Designing a minibinder against a PIN domain protein

The target was a PIN domain-containing protein from Lentisphaerota, and the chain studied may be just one domain of it. Its binding site combined a helix at the end of the chain, charged along much of its length and hydrophobic near the tip, with a neighbouring patch of loops and helices rich in polar residues. Every structure and every statement about binding here came from computational prediction, not from measurement.

Target sequence: MQIKRDDIIFVDTNVIIEAEKAGILKHLAGHYSNLSTVEKCVEELEKGDKNDPDYVPVDTEFVKGKMAVKQVSQKETIELLLKLNNEVTVHDGEKELLAHINSQNIKIFYICSPDRACIKAAGKLGLIEKVISLENLTESCGINNPKIRKHFSKKWLHEFKTKLALESI

Starting binder, 86 residues: NSEYKEMRKMLIKIFKKMGEEANEEIIEDIIQRLQKRRRKGKPLTKKVIARVINKVFRQYENQGGGDDYDDDDDDDDDDDFRRYRQ

A model of the two together, with the target as the first chain:
């Protein structure tokens, strides 16, 4: 899979933090000119227990300067929730991300998220083929062997998509 | 024969739901592995079918070793992802 520099790529909070933890966020943001997220995901970057030894600080001014940050209305959120029909529950950041995507009339984009509920919800919206991993992004911009957790890998995503397909037959 | 045709229909449906293209070489490789397992008297559960699919895709993408040994590992990925910030 080859992801182009100017492809529209929606990322959630987990991807942004994982990229920062791996030391690659600036490289990704410099390479991809249309990285996009939503305001709720940026708010989530500021949250959490800063005394937690696993806390990863992220420069949110950098994120706002390098990524498109989309505003999401309550109407768009309600429209998404109606389509999901309580069959899957997504967290606030991923919910707003999918709500924005659902409200747009765009044909060519990717969704980058490691979250099972977000991926399941994308599948229910008919968008499973748009879902990519952080590893897909790193490979398309020449980052070799990034230190990322397995849920951000191509292998894990492919295995999860296979699992979802088998559950639905 | 009818077993082959049934497995093929199932795999095409699975690939469509994964958002994957139907590749004839991959489909035939998967079917041969599933038939081999059935001839050994082993059950073809959804978990086993998923493992075979994933193994064949990995081999065609040159991601892993060429080991063809049967992998009957237990489920070990129930809840190992820790989300950030919640």

The binder began with two areas of contact. Its first and third helices lay against the target's terminal helix, from Lys155 to the chain end at Ile169. Its tail, from Phe81 to Arg85, reached the second patch, which included target Asn14, Glu94 and Arg149. Each mutant carried one swap in the binder and was compared with the parent sequence, meaning the best design up to that point.

Arg85Ala left predicted binding essentially unchanged. The tail arginine had rested against target Glu44, whereas alanine only grazed target Asp52. A long, positive side chain beside a glutamate looks useful, but this one apparently contributed little, and the parent sequence was kept.

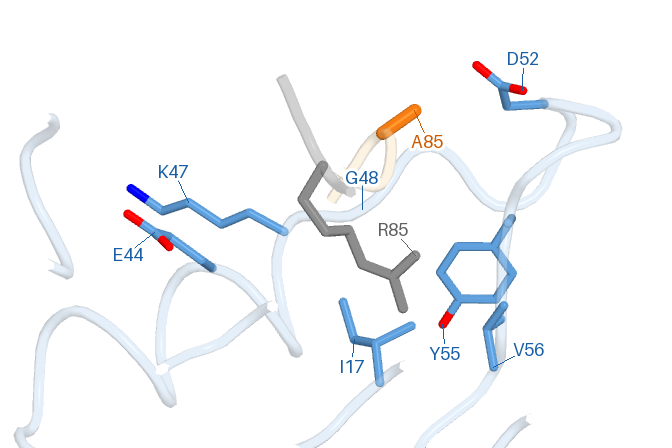
Arg85Ala near target Glu44, Asp52 and their neighbours, with the old side chain in gray, the new one in orange and target residues in blue. Only one of the repeated predictions is pictured each time, with dashes for its possible hydrogen bonds; only those that persist from model to model count as bonds in the text.

With Met10Gln, predicted binding was reduced. Both side chains, in the binder's first helix, made only glancing contact with target Ile169, but in the mutant binder Lys13 no longer lay against that isoleucine. The polar amide may have been a poorer support than methionine for the hydrophobic packing around the target's chain end.

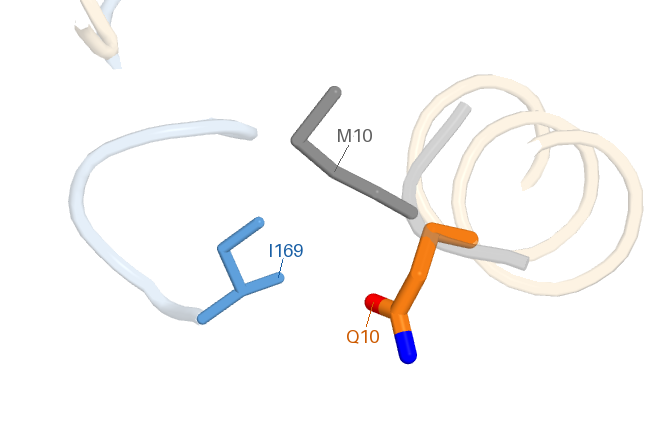
Met10Gln beside target Ile169.

Tyr84His made no appreciable difference to predicted binding. Tyrosine had packed against target Asn14, Ile17, Glu18 and Arg149, hydrogen bonding to Glu18 and, through the backbone, to Asn14. Histidine kept no stable contact with the target. That so much could vanish without a penalty suggested that this part of the tail added little. Tyrosine stayed.

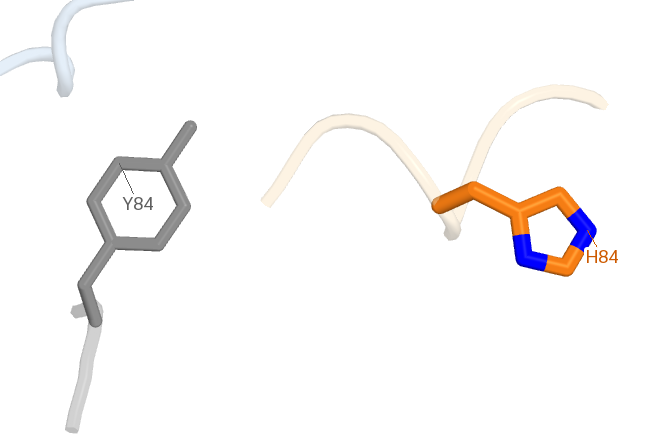
Tyr84His, with the old binder laid onto the new pose and no target residue near enough to draw.

Asn54Asp greatly reduced predicted binding. In the binder's third helix, asparagine had formed hydrogen bonds with target His158 and Thr162 and packed against Glu159 and Thr162. The mutant could not be placed on the target with confidence. Aspartate is almost the same shape, but it cannot donate a hydrogen bond from its side chain, and it would bring a negative charge next to Glu159. Either could account for the loss.

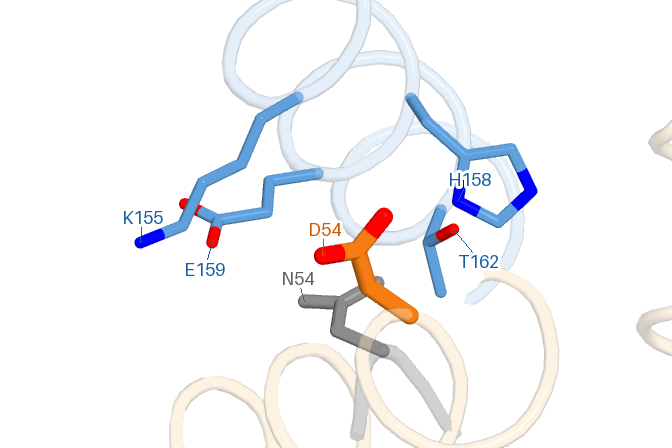
Asn54Asp with target Lys155, His158, Glu159 and Thr162.

Predicted binding was reduced by Lys46Leu. This third-helix lysine had hydrogen bonded to the backbone of target Leu166 and Ile169 while lying against Leu166. Leucine merely brushed Leu166. The end of a helix exposes carbonyl oxygens that welcome an ammonium group, and a purely hydrocarbon side chain presumably left them without a partner.

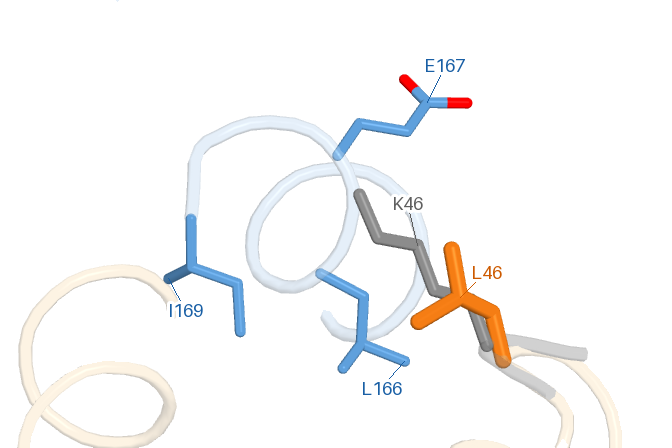
Lys46Leu with target Leu166, Glu167 and Ile169.

For Phe57Leu, predicted binding was sharply reduced. The phenylalanine, about a turn beyond binder Asn54, had packed against target His158, and with leucine no reliable pose emerged. Hydrophobicity alone therefore seemed insufficient. A flat ring probably covered the histidine in a way that a smaller, branched side chain could not.

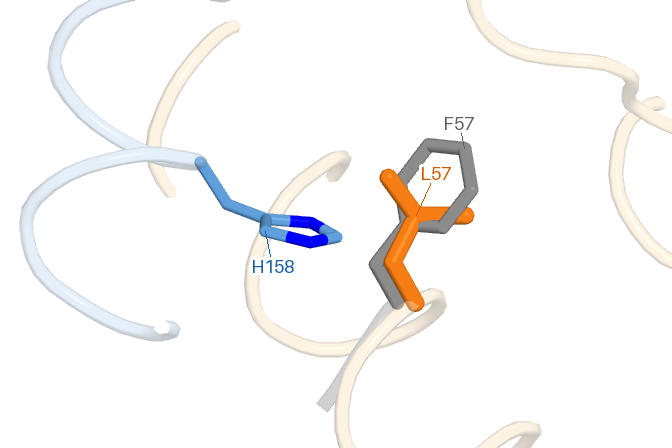
Phe57Leu beside target His158.

Lys46Glu reduced predicted binding by a wide margin. Glutamate still packed against target Leu166, but the hydrogen bonds to the target backbone were gone. Leucine had also removed the donor, and glutamate additionally placed a negative charge near the electron-rich end of the helix, a likely reason for its heavier penalty.

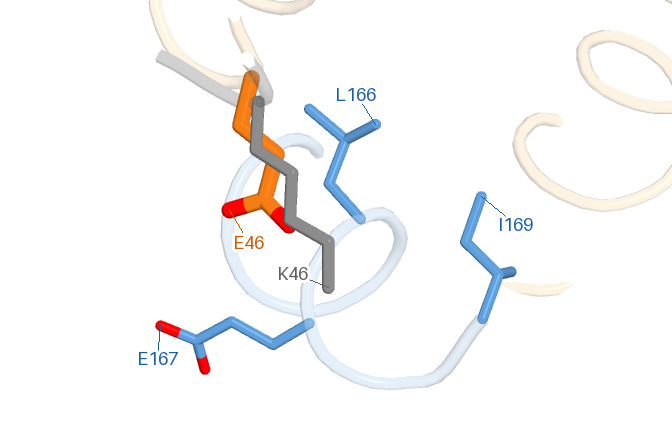
Lys46Glu with target Leu166, Glu167 and Ile169.

Ile26Lys improved predicted binding. Neither residue at this position, in the binder's second helix, had steady contact with the target. Far along the chain, binder Gln86 came to rest against target Ile17 and Gly48 and made a backbone hydrogen bond with Gly48. The contacts did not explain how the swap led to the gain, though an effect on the binder's own fold was possible. This mutant became the parent sequence.

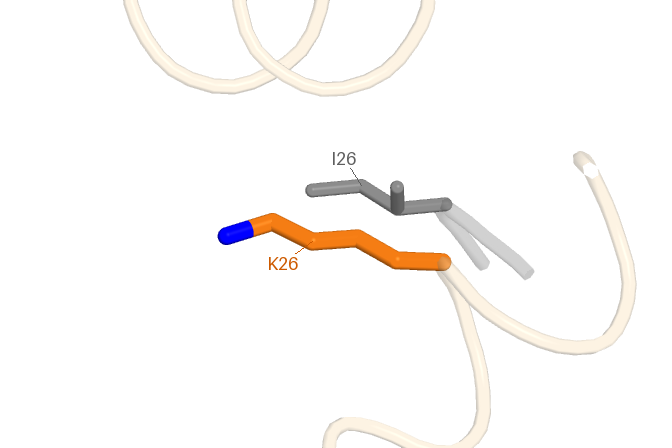
Ile26Lys, with no target residue near enough to draw.

With Phe57Trp, predicted binding was improved. Where phenylalanine had touched only target His158, tryptophan spread across Lys154, Lys155 and His158. Binder Glu20 also gained a hydrogen bond to His158, and binder Arg58 packed against Lys155. In exchange, binder Met10 left target Ile169, binder Arg85 lost a salt bridge to target Asp92, and the Gln86 backbone bond disappeared. The broad indole plausibly suited both the histidine ring and the hydrocarbon stems of the lysines, in keeping with the order of tryptophan over phenylalanine over leucine. The parent sequence now carried Ile26Lys + Phe57Trp.

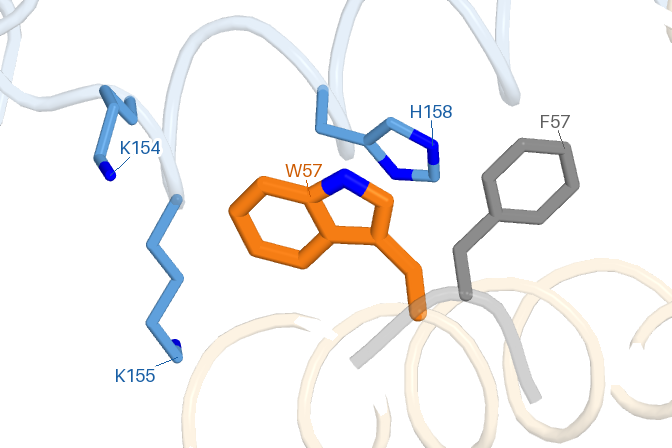
Phe57Trp with target Lys154, Lys155 and His158.

Asn54Tyr left predicted binding much reduced. Tyrosine packed against target Lys155, His158 and Glu159 but gave up the hydrogen bonds to His158 and Thr162. Binder Met10 and Ala50 picked up packing contacts, while Lys46 lost its bonds to the target backbone and Trp57 lost touch with Lys154. The bulky ring seemed to have shifted the helices out of place. Together with the aspartate result, this pointed to a need for a compact, neutral hydrogen-bonding group.

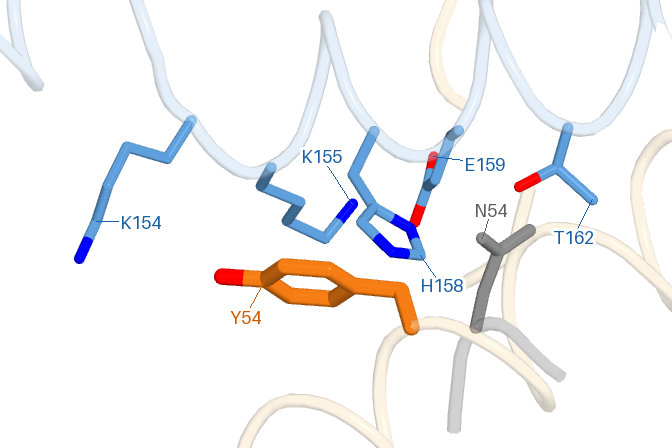
Asn54Tyr with target Lys154, Lys155, His158, Glu159 and Thr162.

After Arg83Ile, predicted binding was about the same. The tail arginine had formed salt bridges with target Glu94 and Asp115. Isoleucine packed against target Asn14 instead, a contact that binder Tyr84 lost, and binder Arg85 took up a salt bridge with Glu94. The tail may have been flexible enough for one arginine to stand in for another. The swap was not adopted.

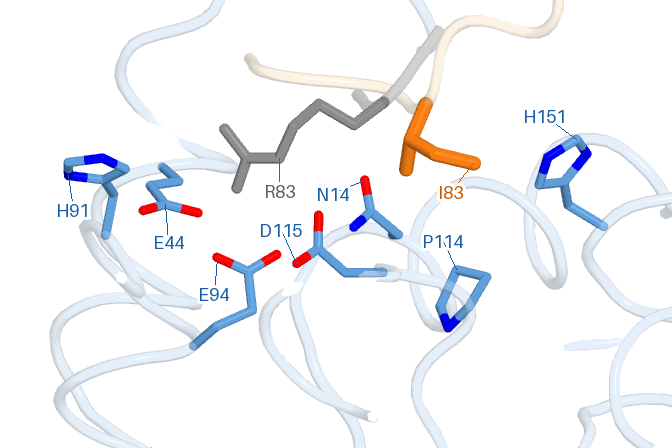
Arg83Ile with target residues including Asn14, Glu94 and Asp115.

Tyr84Trp also left predicted binding effectively unchanged, and was not kept. Like histidine, tryptophan held no steady target contact, giving up tyrosine's packing and its hydrogen bonds to target Asn14 and Glu18. With a smaller and a larger ring both tolerated, the tyrosine's snug fit appeared dispensable.

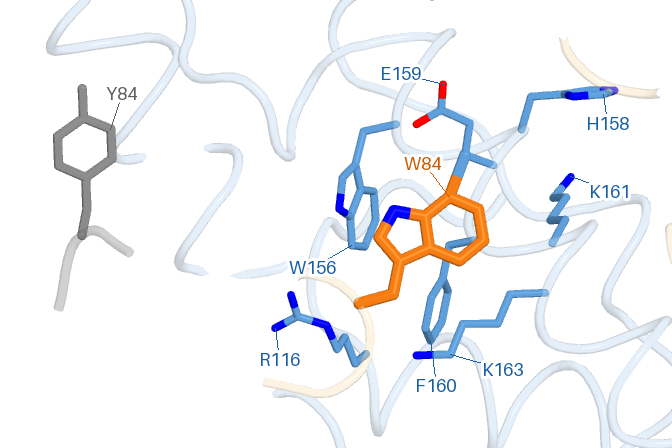
Tyr84Trp, with the old binder laid onto the new pose and target residues including Arg116, Trp156 and Phe160.

Predicted binding stayed level with Val52Leu. Although this position lay in the binder's third helix, neither side chain made lasting contact with the target. The extra carbon was apparently accommodated without benefit, and valine remained.

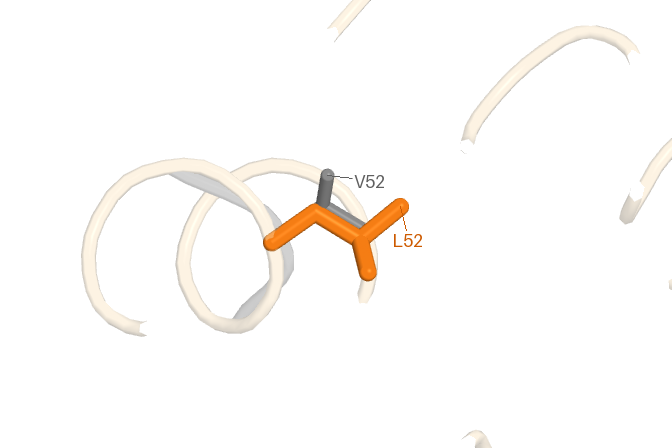
Val52Leu, with no target residue near enough to draw.

Met7Phe was similarly neutral for predicted binding and was not carried forward. Neither methionine nor phenylalanine at this first-helix position engaged the target, so the added ring presumably had no target surface to cover.

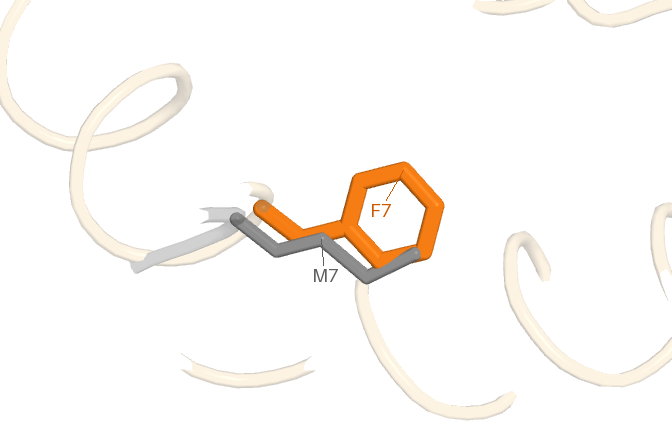
Met7Phe, with no target residue near enough to draw.

Glu20Tyr strongly reduced predicted binding. From the loop after the binder's first helix, glutamate had hydrogen bonded to target His158, whereas tyrosine only packed against it. A new salt bridge between binder Asp79 and target Arg116 did not make up the difference. The histidine seemed to need a polar partner on this side, and the carboxylate may also have suited the nearby target lysines.

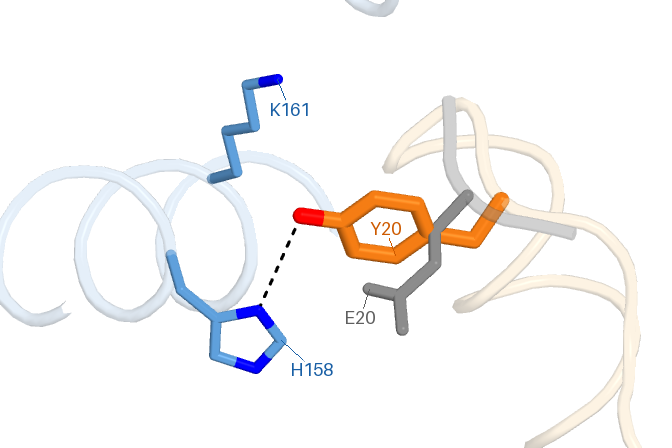
Glu20Tyr with target His158 and Lys161.

Lys13Arg left predicted binding practically unchanged. Both first-helix side chains lay against target Ile169, although binder Lys46 lost its packing on Leu166 in the mutant. Either long, positive residue seemed able to serve, and lysine was retained.

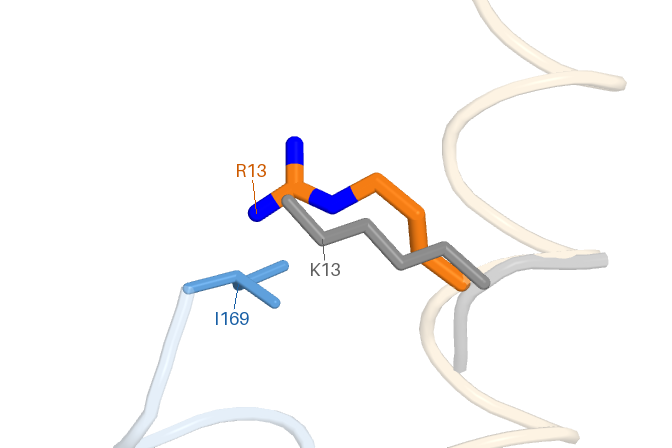
Lys13Arg beside target Ile169.

The best design overall was Ile26Lys + Phe57Trp. Its predicted binding was greatly improved over the starting binder, and its interface was modelled with confidence.

Final binder: NSEYKEMRKMLIKIFKKMGEEANEEKIEDIIQRLQKRRRKGKPLTKKVIARVINKVWRQYENQGGGDDYDDDDDDDDDDDFRRYRQ

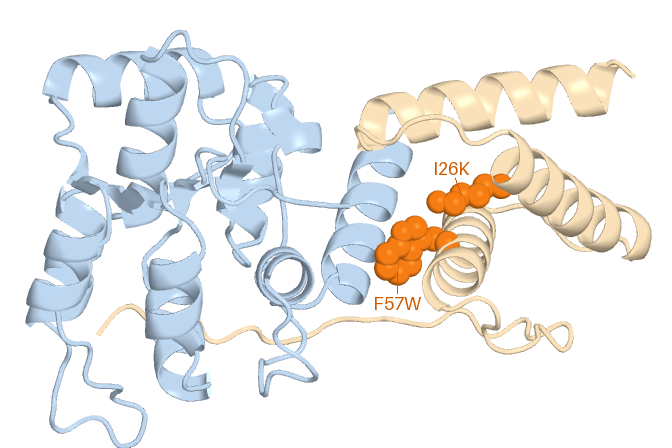
The whole final complex, with the target in pale blue, the binder in pale orange and the side chains that differ from the start as orange spheres.

Taken together, the predictions favored a binder that gripped the target's terminal helix, above all around His158. They favored a large aromatic side chain at binder position 57 to cover Lys154, Lys155 and His158, a small neutral amide at 54 to bond with His158 and Thr162, and a carboxylate at 20 as a further partner for the histidine. At the helix tip, they favored lysine at 46 to bond with the backbone of Leu166 and Ile169, methionine over glutamine at 10, and either lysine or arginine at 13. Binder Ile14, Lys17, Met18 and Ile53 added packing, and Arg58 and Glu61 formed salt bridges with target Glu159 and Lys154, but these positions were not varied. Away from the interface, lysine was preferred to isoleucine at 26 for reasons that remained unclear.

The changes to avoid, according to the predictions, were a negative charge at 46 or 54, leucine at 46 or 57, and tyrosine in place of the hydrogen-bonding residues at 20 or 54. Tail positions 83 to 85 tolerated every swap tried, so their contacts appeared to matter far less than the chemistry facing the terminal helix.